Antibody Fv variants against a bacterial nucleotidyl transferase domain protein

The target was a bacterial polymerase nucleotidyl transferase domain-containing protein.

Target sequence: MRREQVMTVLGSYFEEIRRRFGVVSLRLFGSVARDEAVSASDIDILVDFGGPAGFSQYMDLLFFLEGLLGGSVDLVTVRGLRDELREDIQREAIRVA

Starting Fv, with the heavy chain (HC) and light chain (LC) each numbered sequentially: VH: QVQLVQSGAEVKKPGASVKVSCKASGYTYDSYPINWMRQAPGQGLEWMGWISFAYGTTTYADKFQGRVTFTLDTSISTAYMELSRLRSDDTAVYYCARFGMGLSPDSGDKWGQGTLVTVSS VL: DVVMTQSPLSLPVTLGQPASISCRSSQSLLTDYGMNRFHWYLQKPGQSPQLLIYLASKRAWGVPDRFSGSGSGTDFTLKISRVEAEDVGVYYCMQYSHDPLTFGQGTKLEIK

Modelled complex:
């Protein structure tokens, strides 16, 4: 999927995602966000749960997003980012809603 | 490609502690929770708990509460499991794992190779 | 704790024949969103476990289509349409809906 398609789909479902999974924000990053994705590219998504996330909460969102986008998703938590990469990734990332 | 590489086998006496390492390599984002399991010889798998890289948030299975500690060194992408006051029935292969979605070879489940810990007097 | 009960525990199979493994959970694993928090794993001799089926019915990457998973809630089934020599190992079901995460006892599949 191209960047615009991914952003449109995520935007359309954002309120459901927020309510069902306790999500504060979603951002797109990586090759899809740079509009450089090829057909085999993972869709890199940065999630903020607003606090510590449970294992089933993380996995539920991951599988929901993969079903929604029809492709492989690399779901990264904001709190899980390594410090040396955090600012670069957050600067690159595009907020969904 | 993502790999989880564990430290080597250990032989310990009852009452000692063991610290098993689990190093992630082949990626720059350490966002996935790390789960710890063990498998006694000839037995099934037993979950010990998990740790999130998000500020080291941990959950320990009740059976191990008070004896196990999970830690992270994010600078070298390495998780650690320390089990104290070892008993002979702690003899097992210990696994770290990142549970994944299985949609691609790089984003699926990743299990370490296992670390045999033998506790004998 | 959620108890995961597998049947059979030992499964000798002739090459090329079908195999079926069941797993029952003591509590429902079905979410309000229609997903089952349930996976199947295969542990081949001398190896770490590998994911076979996720969310009860979806094949993991690289898993042959002779493997299929079905079921919902508390009753789940893994089927192998035609057993091959590489399918030997111990099959585990796993739930992650309730803490602690729990596995079934394992089903040892052997070629007879």
């Amino acid at each position: 999927m191209r960047r615009e398609q991914v952003m449109t789909v995520l935007g359309s479902y954002f309120e459901e995602i927020r309510r069902r999974f306790g999500v504060v924000s979603l951002r797109l990053f990586g090759s899809v966000a740079r509009d450089e994705a090829v057909s085999a590219s993972d869709i890199d998504i940065l999630v903020d749960f607003g606090g510590p996330a449970g294992f089933s909460q993380y996995m539920d969102l991951l599988f929901f997003l993969e079903g929604l986008l029809g492709g492989s998703v690399d779901l990264v938590t904001v709190r899980g980012l390594r410090d040396e990469l955090r600012e670069d990734i957050q600067r690159e990332a595009i907020r969904v809603a | 490609q993502v790999q989880l590489v564990q430290s080597g086998a250990e032989v310990k006496k009852p009452g000692a502690s063991v610290k098993v390492s689990c190093k992630a390599s082949g990626y720059t984002y350490d966002s996935y929770p790390i789960n710890w399991m063990r498998q006694a010889p000839g037995q099934g798998l037993e979950w010990m708990g998990w740790i999130s890289f998000a500020y080291g948030t941990t959950t320990y299975a009740d059976k191990f509460q008070g004896r196990v500690t999970f830690t992270l060194d994010t600078s070298i992408s390495t998780a650690y499991m320390e089990l104290s006051r070892l008993r002979s029935d702690d003899t097992a292969v210990y696994y770290c794992a990142r549970f994944g979605m299985g949609l691609s070879p790089d984003s699926g489940d990743k299990w370490g190779q296992g670390t045999l810990v033998t506790v004998s007097s | 704790d959620v108890v995961m009960t597998q049947s059979p525990l030992s499964l000798p199979v002739t090459l090329g024949q079908p195999a079926s493994i069941s797993c029952r959970s003591s509590q429902s694993l079905l979410t309000d969103y229609g997903m089952n928090r349930f996976h199947w794993y295969l542990q081949k001799p001398g190896q770490s476990p590998q994911l076979l089926i996720y969310l009860a019915s979806k094949r993991a990457w690289g898993v042959p289509d002779r493997f299929s998973g079905s079921g919902s809630g508390t009753d789940f089934t893994l089927k192998i349409s035609r057993v091959e020599a590489e399918d030997v190992g111990v099959y585990y079901c796993m739930q992650y809906s309730h803490d602690p995460l729990t596995f079934g006892q394992g089903t040892k599949l052997e070629i007879k």

All structures and outcomes were computed rather than measured, so every effect on binding is a prediction.

1. For the Fv in complex with the target, LC Y33F was predicted to be an affinity-neutral change. LC Tyr33, in CDR-L1, rested against target Arg20, and phenylalanine did the same. The two side chains differ only by a hydroxyl group, which apparently contributed little in this setting. The starting Fv remained the parent sequence.

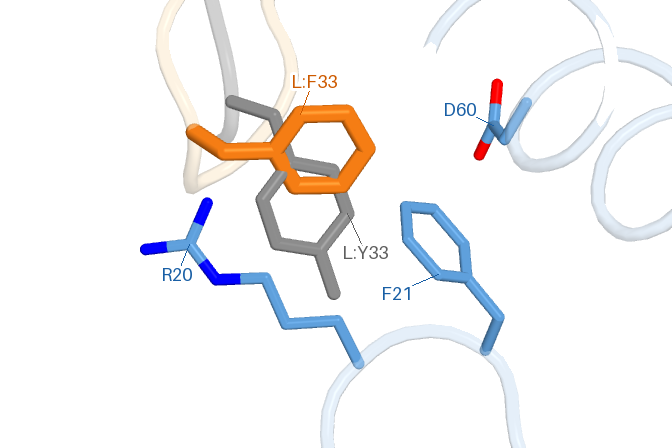
LC Y33F is shown with target Arg20, Phe21 and Asp60, with the old side chain in gray, the new one in orange and the target residues in blue. Dashes in these pictures mark polar contacts in a single prediction; the text follows the consensus of the predictions, so the two can differ.

2. HC Y32Q with LC L55F was expected to leave the Fv about as able to bind the target as before. In CDR-H1, HC Tyr32 had packed against target Tyr58, whereas glutamine hydrogen-bonded to the backbone of target Val73. In CDR-L2, LC Phe55 kept the leucine's contact with target Phe63, although neighboring LC Tyr54 lost its own. New polar contacts may have offset the lost packing, and neither mutation was retained.

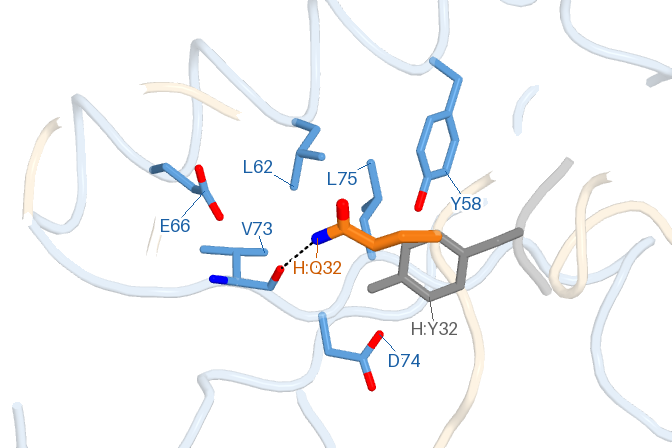
HC Y32Q is shown with target Tyr58, Leu62, Glu66, Val73, Asp74 and Leu75.

3. For HC S31N with LC Y33F, the computed verdict was neutral. HC Ser31 had only grazed target Leu75, Val76, Thr77 and Gly80, and the longer asparagine settled against Gly80. LC Phe33 touched both Arg20 and Phe21 of the target. Elsewhere, contacts with target Arg82 were added while packing on target Leu62 and Phe63 was reduced, suggesting an even exchange. The parent sequence was unchanged.

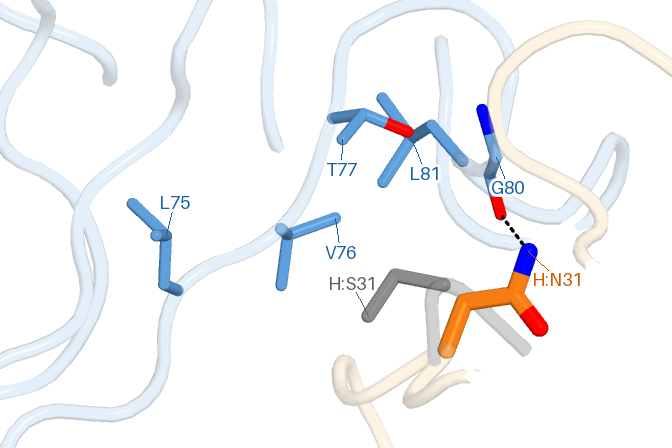
HC S31N is shown with target Leu75, Val76, Thr77, Gly80 and Leu81.

4. In the modeled complex, HC L103T with LC Y33F was an affinity-neutral change. HC Leu103, in CDR-H3, had lain against target Glu66 and Ser72, while the shorter threonine scarcely reached Glu66. LC Phe33 again preserved the contact with target Arg20. A leucine lying on polar residues may have offered little to lose. The pair was not carried forward.

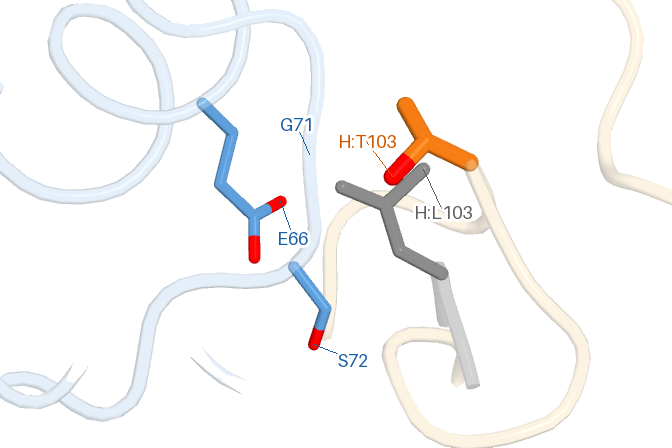
HC L103T is shown with target Glu66, Gly71 and Ser72.

5. HC M101S was predicted to leave the Fv far better able to bind the target. HC Met101, in CDR-H3, had packed against Leu62, Phe63 and Glu66 on a target helix. Serine instead formed hydrogen bonds to target Glu66 and Ser72, and HC Ser107 gained one to target Asp42. A small hydroxyl-bearing side chain probably suited these polar partners better than a long hydrophobic one, and may have let the rest of the loop fit more closely. This variant became the parent sequence.

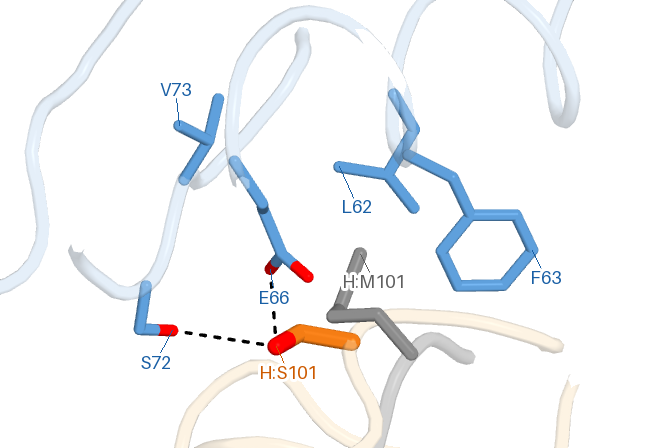
HC M101S is shown with target Leu62, Phe63, Glu66, Ser72 and Val73.

6. For HC P33F with HC G100K, the computed verdict was a large loss. HC Pro33, in CDR-H1, had contacted target Tyr58, and phenylalanine reached target Phe55, Met59 and Leu62 as well. In CDR-H3, HC Gly100 had skimmed target Met59, Leu62 and Phe63, while lysine only brushed Met59. The Fv adopted a different pose, which suggested that the original arrangement could not hold both larger side chains. Neither mutation was kept.

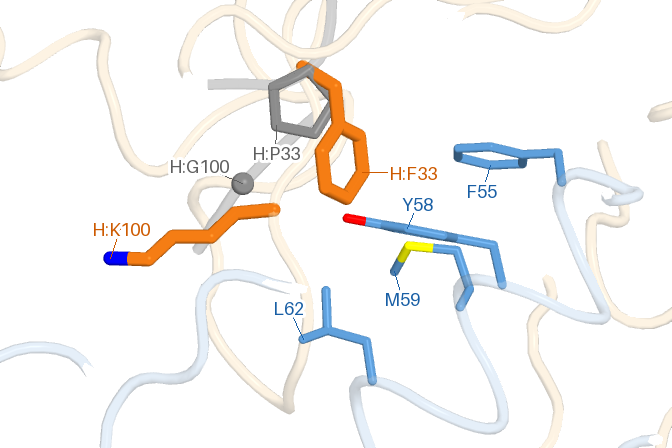
HC P33F and HC G100K are shown with target Phe55, Tyr58, Met59 and Leu62, with the old binder superimposed on the new pose.

7. HC A54T with LC Y96Q was predicted to be a strongly affinity-reducing change. In CDR-H2, HC Ala54 had made only slight contact with target Arg79, whereas threonine packed against Arg79 and Gly80. In CDR-L3, LC Tyr96 had lain on target Phe55, Ser56 and Met59, but glutamine made only glancing contacts. Several CDR-H3 interactions also disappeared. Removing an aromatic ring from a largely hydrophobic patch was a plausible cause, although the two mutations were not separated. The parent sequence stood.

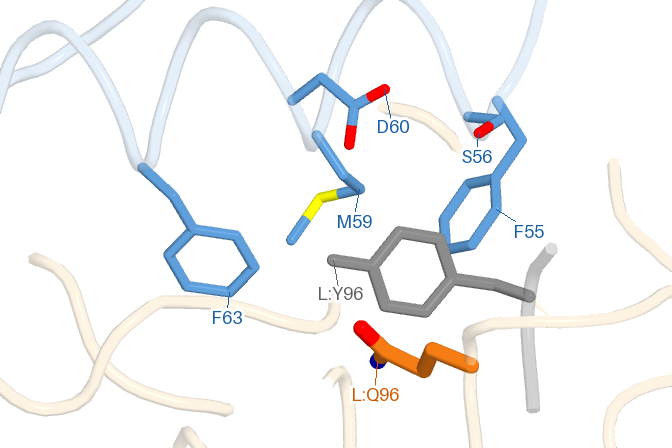
LC Y96Q is shown with target Phe55, Ser56, Met59, Asp60 and Phe63.

8. HC F53L with LC Y33E was expected to leave the Fv better able to bind the target. HC Phe53, in CDR-H2, had brushed target Gly80, and leucine made no consistent contact. LC Glu33 kept the tyrosine's packing against target Arg20 and added a salt bridge to it. The backbone of HC Ser31 also gained hydrogen bonds to target Thr77, while contacts with target Arg82 were lost. Charge pairing offered a likely explanation, though this round alone could not apportion the gain. Both mutations entered the parent sequence.

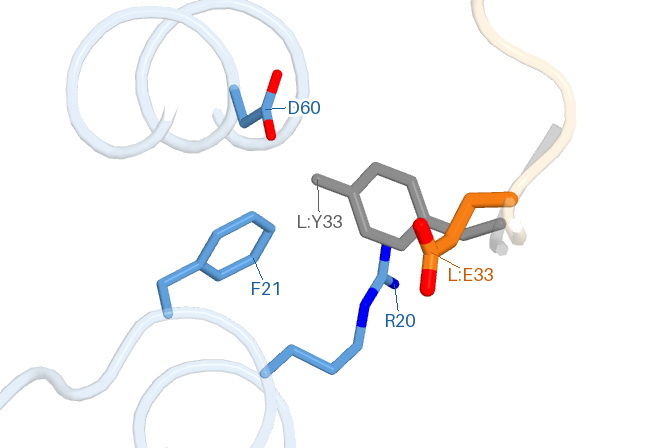
LC Y33E is shown with target Arg20, Phe21 and Asp60.

9. For HC G100K with LC E33Y, the computed verdict was a loss. Where glycine had made only light contacts, HC Lys100 packed against target Leu62 and hydrogen-bonded to the backbone of target Val73. LC Tyr33 touched target Arg20 and Phe21 and hydrogen-bonded to target Asp60, but gave up the salt bridge. The pose shifted, and the bonds from HC Ser31 to target Thr77 disappeared. These losses appeared to outweigh the additions, and the pair was set aside.

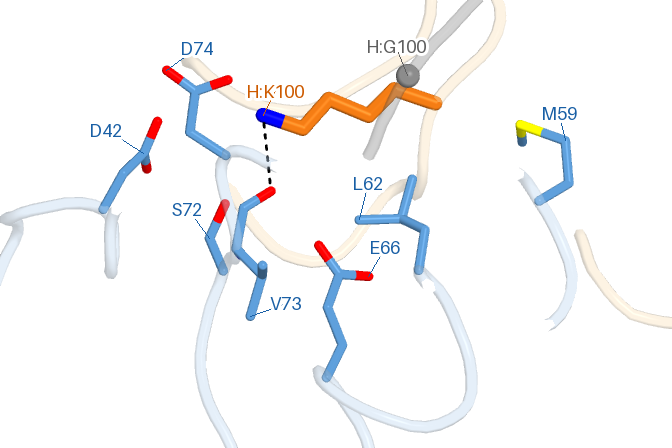
HC G100K is shown with target Asp42, Met59, Leu62, Glu66, Ser72, Val73 and Asp74.

10. In the modeled complex, LC E33Y alone was an affinity-reducing change. Tyrosine packed against target Arg20 and Phe21 but could not replace the glutamate's charge, and the main-chain hydrogen bond between HC Ser31 and target Thr77 was also lost. This single mutation supported the inference that an acidic partner for target Arg20 was useful. The parent sequence kept LC Glu33.

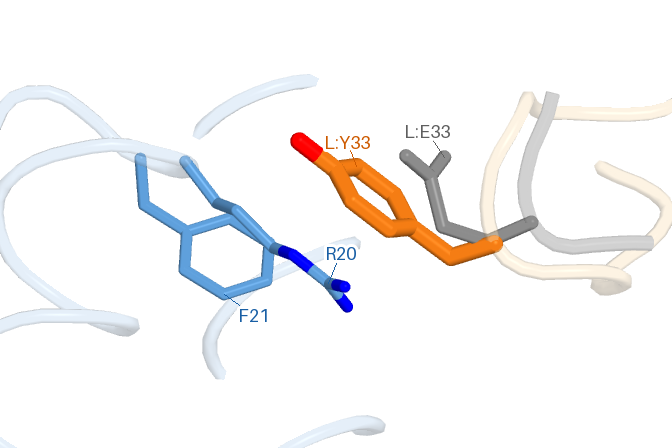
LC E33Y is shown with target Arg20 and Phe21.

11. HC P33F with HC G100K, applied to the current parent sequence, was predicted to leave the Fv far less able to bind the target. HC Phe33 kept the proline's contacts with target Phe55 and Tyr58 and added Gly54. HC Lys100 replaced the glycine's faint contacts with a salt bridge to target Asp74. However, the pose shifted, and hydrogen bonds from HC Ser31 to target Thr77 and from HC Tyr32 to target Asp74 were lost. The added bulk probably displaced CDR-H1, and neither mutation was retained.

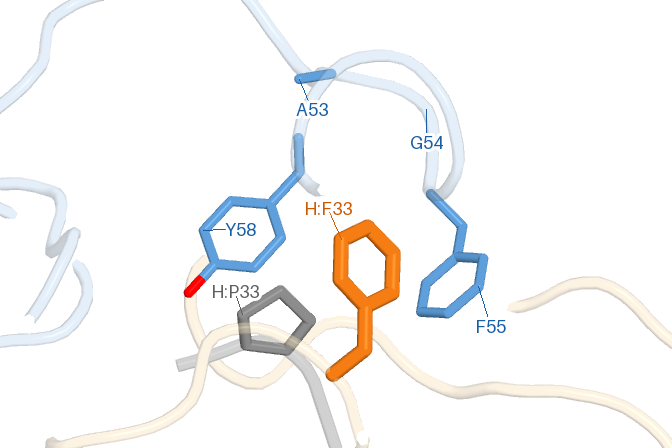
HC P33F is shown with target Ala53, Gly54, Phe55 and Tyr58.

12. For HC L53F with HC G100K, the computed verdict was a loss. HC Phe53 grazed target Thr77, Arg79 and Gly80, where leucine had made no lasting contact. Unlike glycine, HC Lys100 formed salt bridges with target Asp42 and Asp74 and a hydrogen bond to the Val73 backbone. Meanwhile HC Ser31, Ser101 and Ser104 lost hydrogen bonds to target Thr77, Ser72 and Asp42, respectively. The new charge pairs may have come at the expense of an existing polar network. The parent sequence was unchanged.

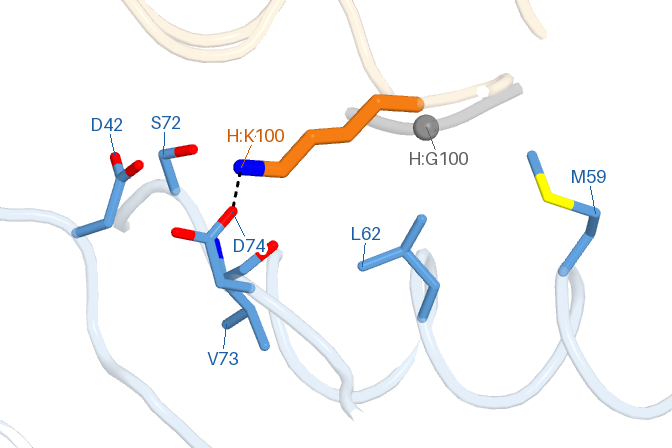
HC G100K is shown with target Asp42, Met59, Leu62, Ser72, Val73 and Asp74.

13. LC E33Y with LC P100R was predicted to be an affinity-enhancing change. LC Tyr33 packed against target Arg20, Phe21, Asp60 and Phe64 and hydrogen-bonded to Asp60. The glutamate's salt bridge was gone, but LC Asp32 now paired with target Arg20, and HC Asp30 with target Arg79. Because LC E33Y alone had been unfavorable in round 10, the difference lay with LC P100R in CDR-L3. Neither proline nor arginine there touched the target consistently, so direct contacts did not explain its effect. Both mutations entered the parent sequence.

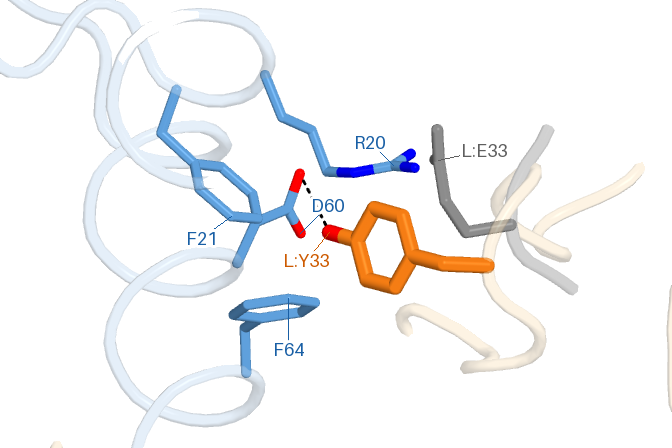
LC E33Y is shown with target Arg20, Phe21, Asp60 and Phe64.

14. LC M35F with LC L55Y was expected to leave the Fv far less able to bind the target. LC Met35, in CDR-L1, had nestled against target Phe63 and Phe64, whereas phenylalanine lay against target Asp60. LC Tyr55 kept the leucine's contact with target Phe63. The pose shifted, breaking the salt bridge from HC Asp30 to target Arg79 and the main-chain bond from HC Ser31 to target Thr77. Two rigid rings may have fitted this aromatic surface less well than the aliphatic side chains they replaced. The pair was discarded.

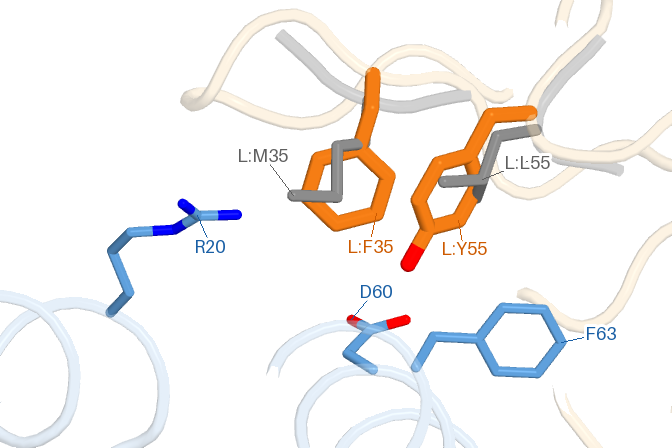
LC M35F and LC L55Y are shown with target Arg20, Asp60 and Phe63, with the old binder superimposed on the new pose.

15. For HC W50L with LC L55F, the computed verdict was a large loss. HC Trp50, in CDR-H2, had covered target Gly54 and Phe55, while leucine reached only Phe55. LC Phe55, like the leucine before it, touched target Phe63. The pose shifted, and the same links to target Arg79 and Thr77 broke as in round 14. Since LC L55F had been tolerated in round 2, loss of the broad indole ring was the likelier cause, though neither mutation was tested alone. The parent sequence stood.

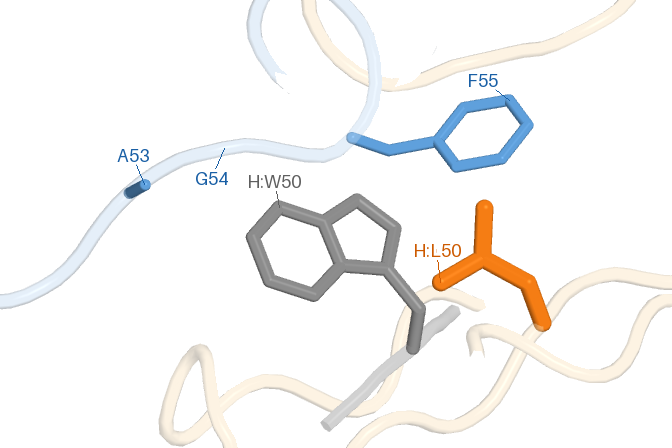
HC W50L is shown with target Ala53, Gly54 and Phe55.

16. In the modeled complex, HC S31N with HC L53F was an affinity-neutral change. HC Asn31 preserved the serine's backbone hydrogen bonds to target Thr77 and added side-chain bonds to Thr77 and Arg79, but no longer packed against target Val76. HC Leu53 had rested on target Arg79, which phenylalanine only brushed. Gains and losses around this target loop appeared to cancel, and neither mutation was kept.

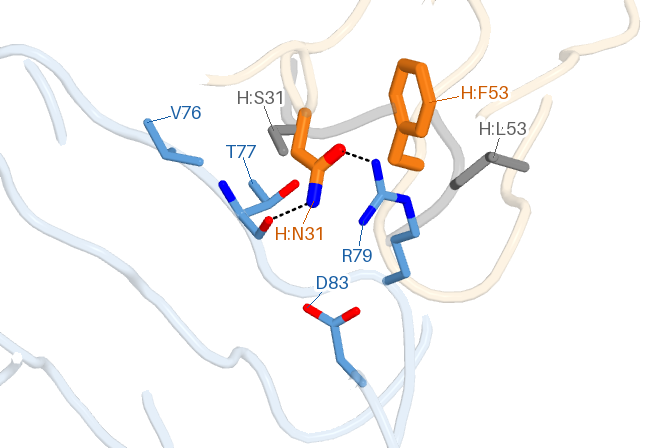
HC S31N and HC L53F are shown with target Val76, Thr77, Arg79 and Asp83.

The best design of the series was the parent sequence from round 13, which was predicted to bind far better than the starting Fv and had a confidently modeled interface. It carried HC F53L, HC M101S and LC P100R, with LC position 33 returned to tyrosine.

Final sequence: VH: QVQLVQSGAEVKKPGASVKVSCKASGYTYDSYPINWMRQAPGQGLEWMGWISLAYGTTTYADKFQGRVTFTLDTSISTAYMELSRLRSDDTAVYYCARFGSGLSPDSGDKWGQGTLVTVSS VL: DVVMTQSPLSLPVTLGQPASISCRSSQSLLTDYGMNRFHWYLQKPGQSPQLLIYLASKRAWGVPDRFSGSGSGTDFTLKISRVEAEDVGVYYCMQYSHDRLTFGQGTKLEIK

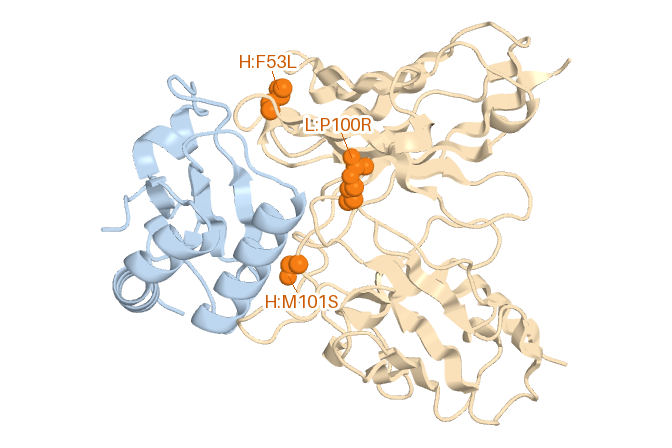
The whole final complex is shown with the target in pale blue, the binder in pale orange and the side chains that differ from the start as orange spheres.

The predictions favored a binder that covered the target's hydrophobic helical surface. HC Pro33, Trp50 and Phe99 and LC Tyr96 and Leu101 surrounded target Phe55, while LC Met35, His39, Tyr54 and Leu55 met target Phe63. Beside that surface, they favored small polar side chains, most clearly HC Ser101 for target Glu66 and Ser72, accompanied by HC Ser104 and Ser107 at target Asp42. HC Tyr32 and the backbone of HC Ser31 held the target strand from Asp74 to Thr77, and HC Tyr55 lay across the nearby loops.

Acidic side chains were favored opposite the target's arginines: HC Asp30 for Arg79, and either LC Glu33 or LC Asp32 for Arg20. Tyrosine at LC position 33 outranked glutamate only when accompanied by LC Arg100. The predictions disfavored variants that added bulk at HC positions 33 and 100, put rings at both LC positions 35 and 55, or removed the aromatic side chain of HC Trp50 or LC Tyr96, although all of these cautions came from paired mutations. New contacts were not favored when they came with a shift of the whole Fv away from its established interactions.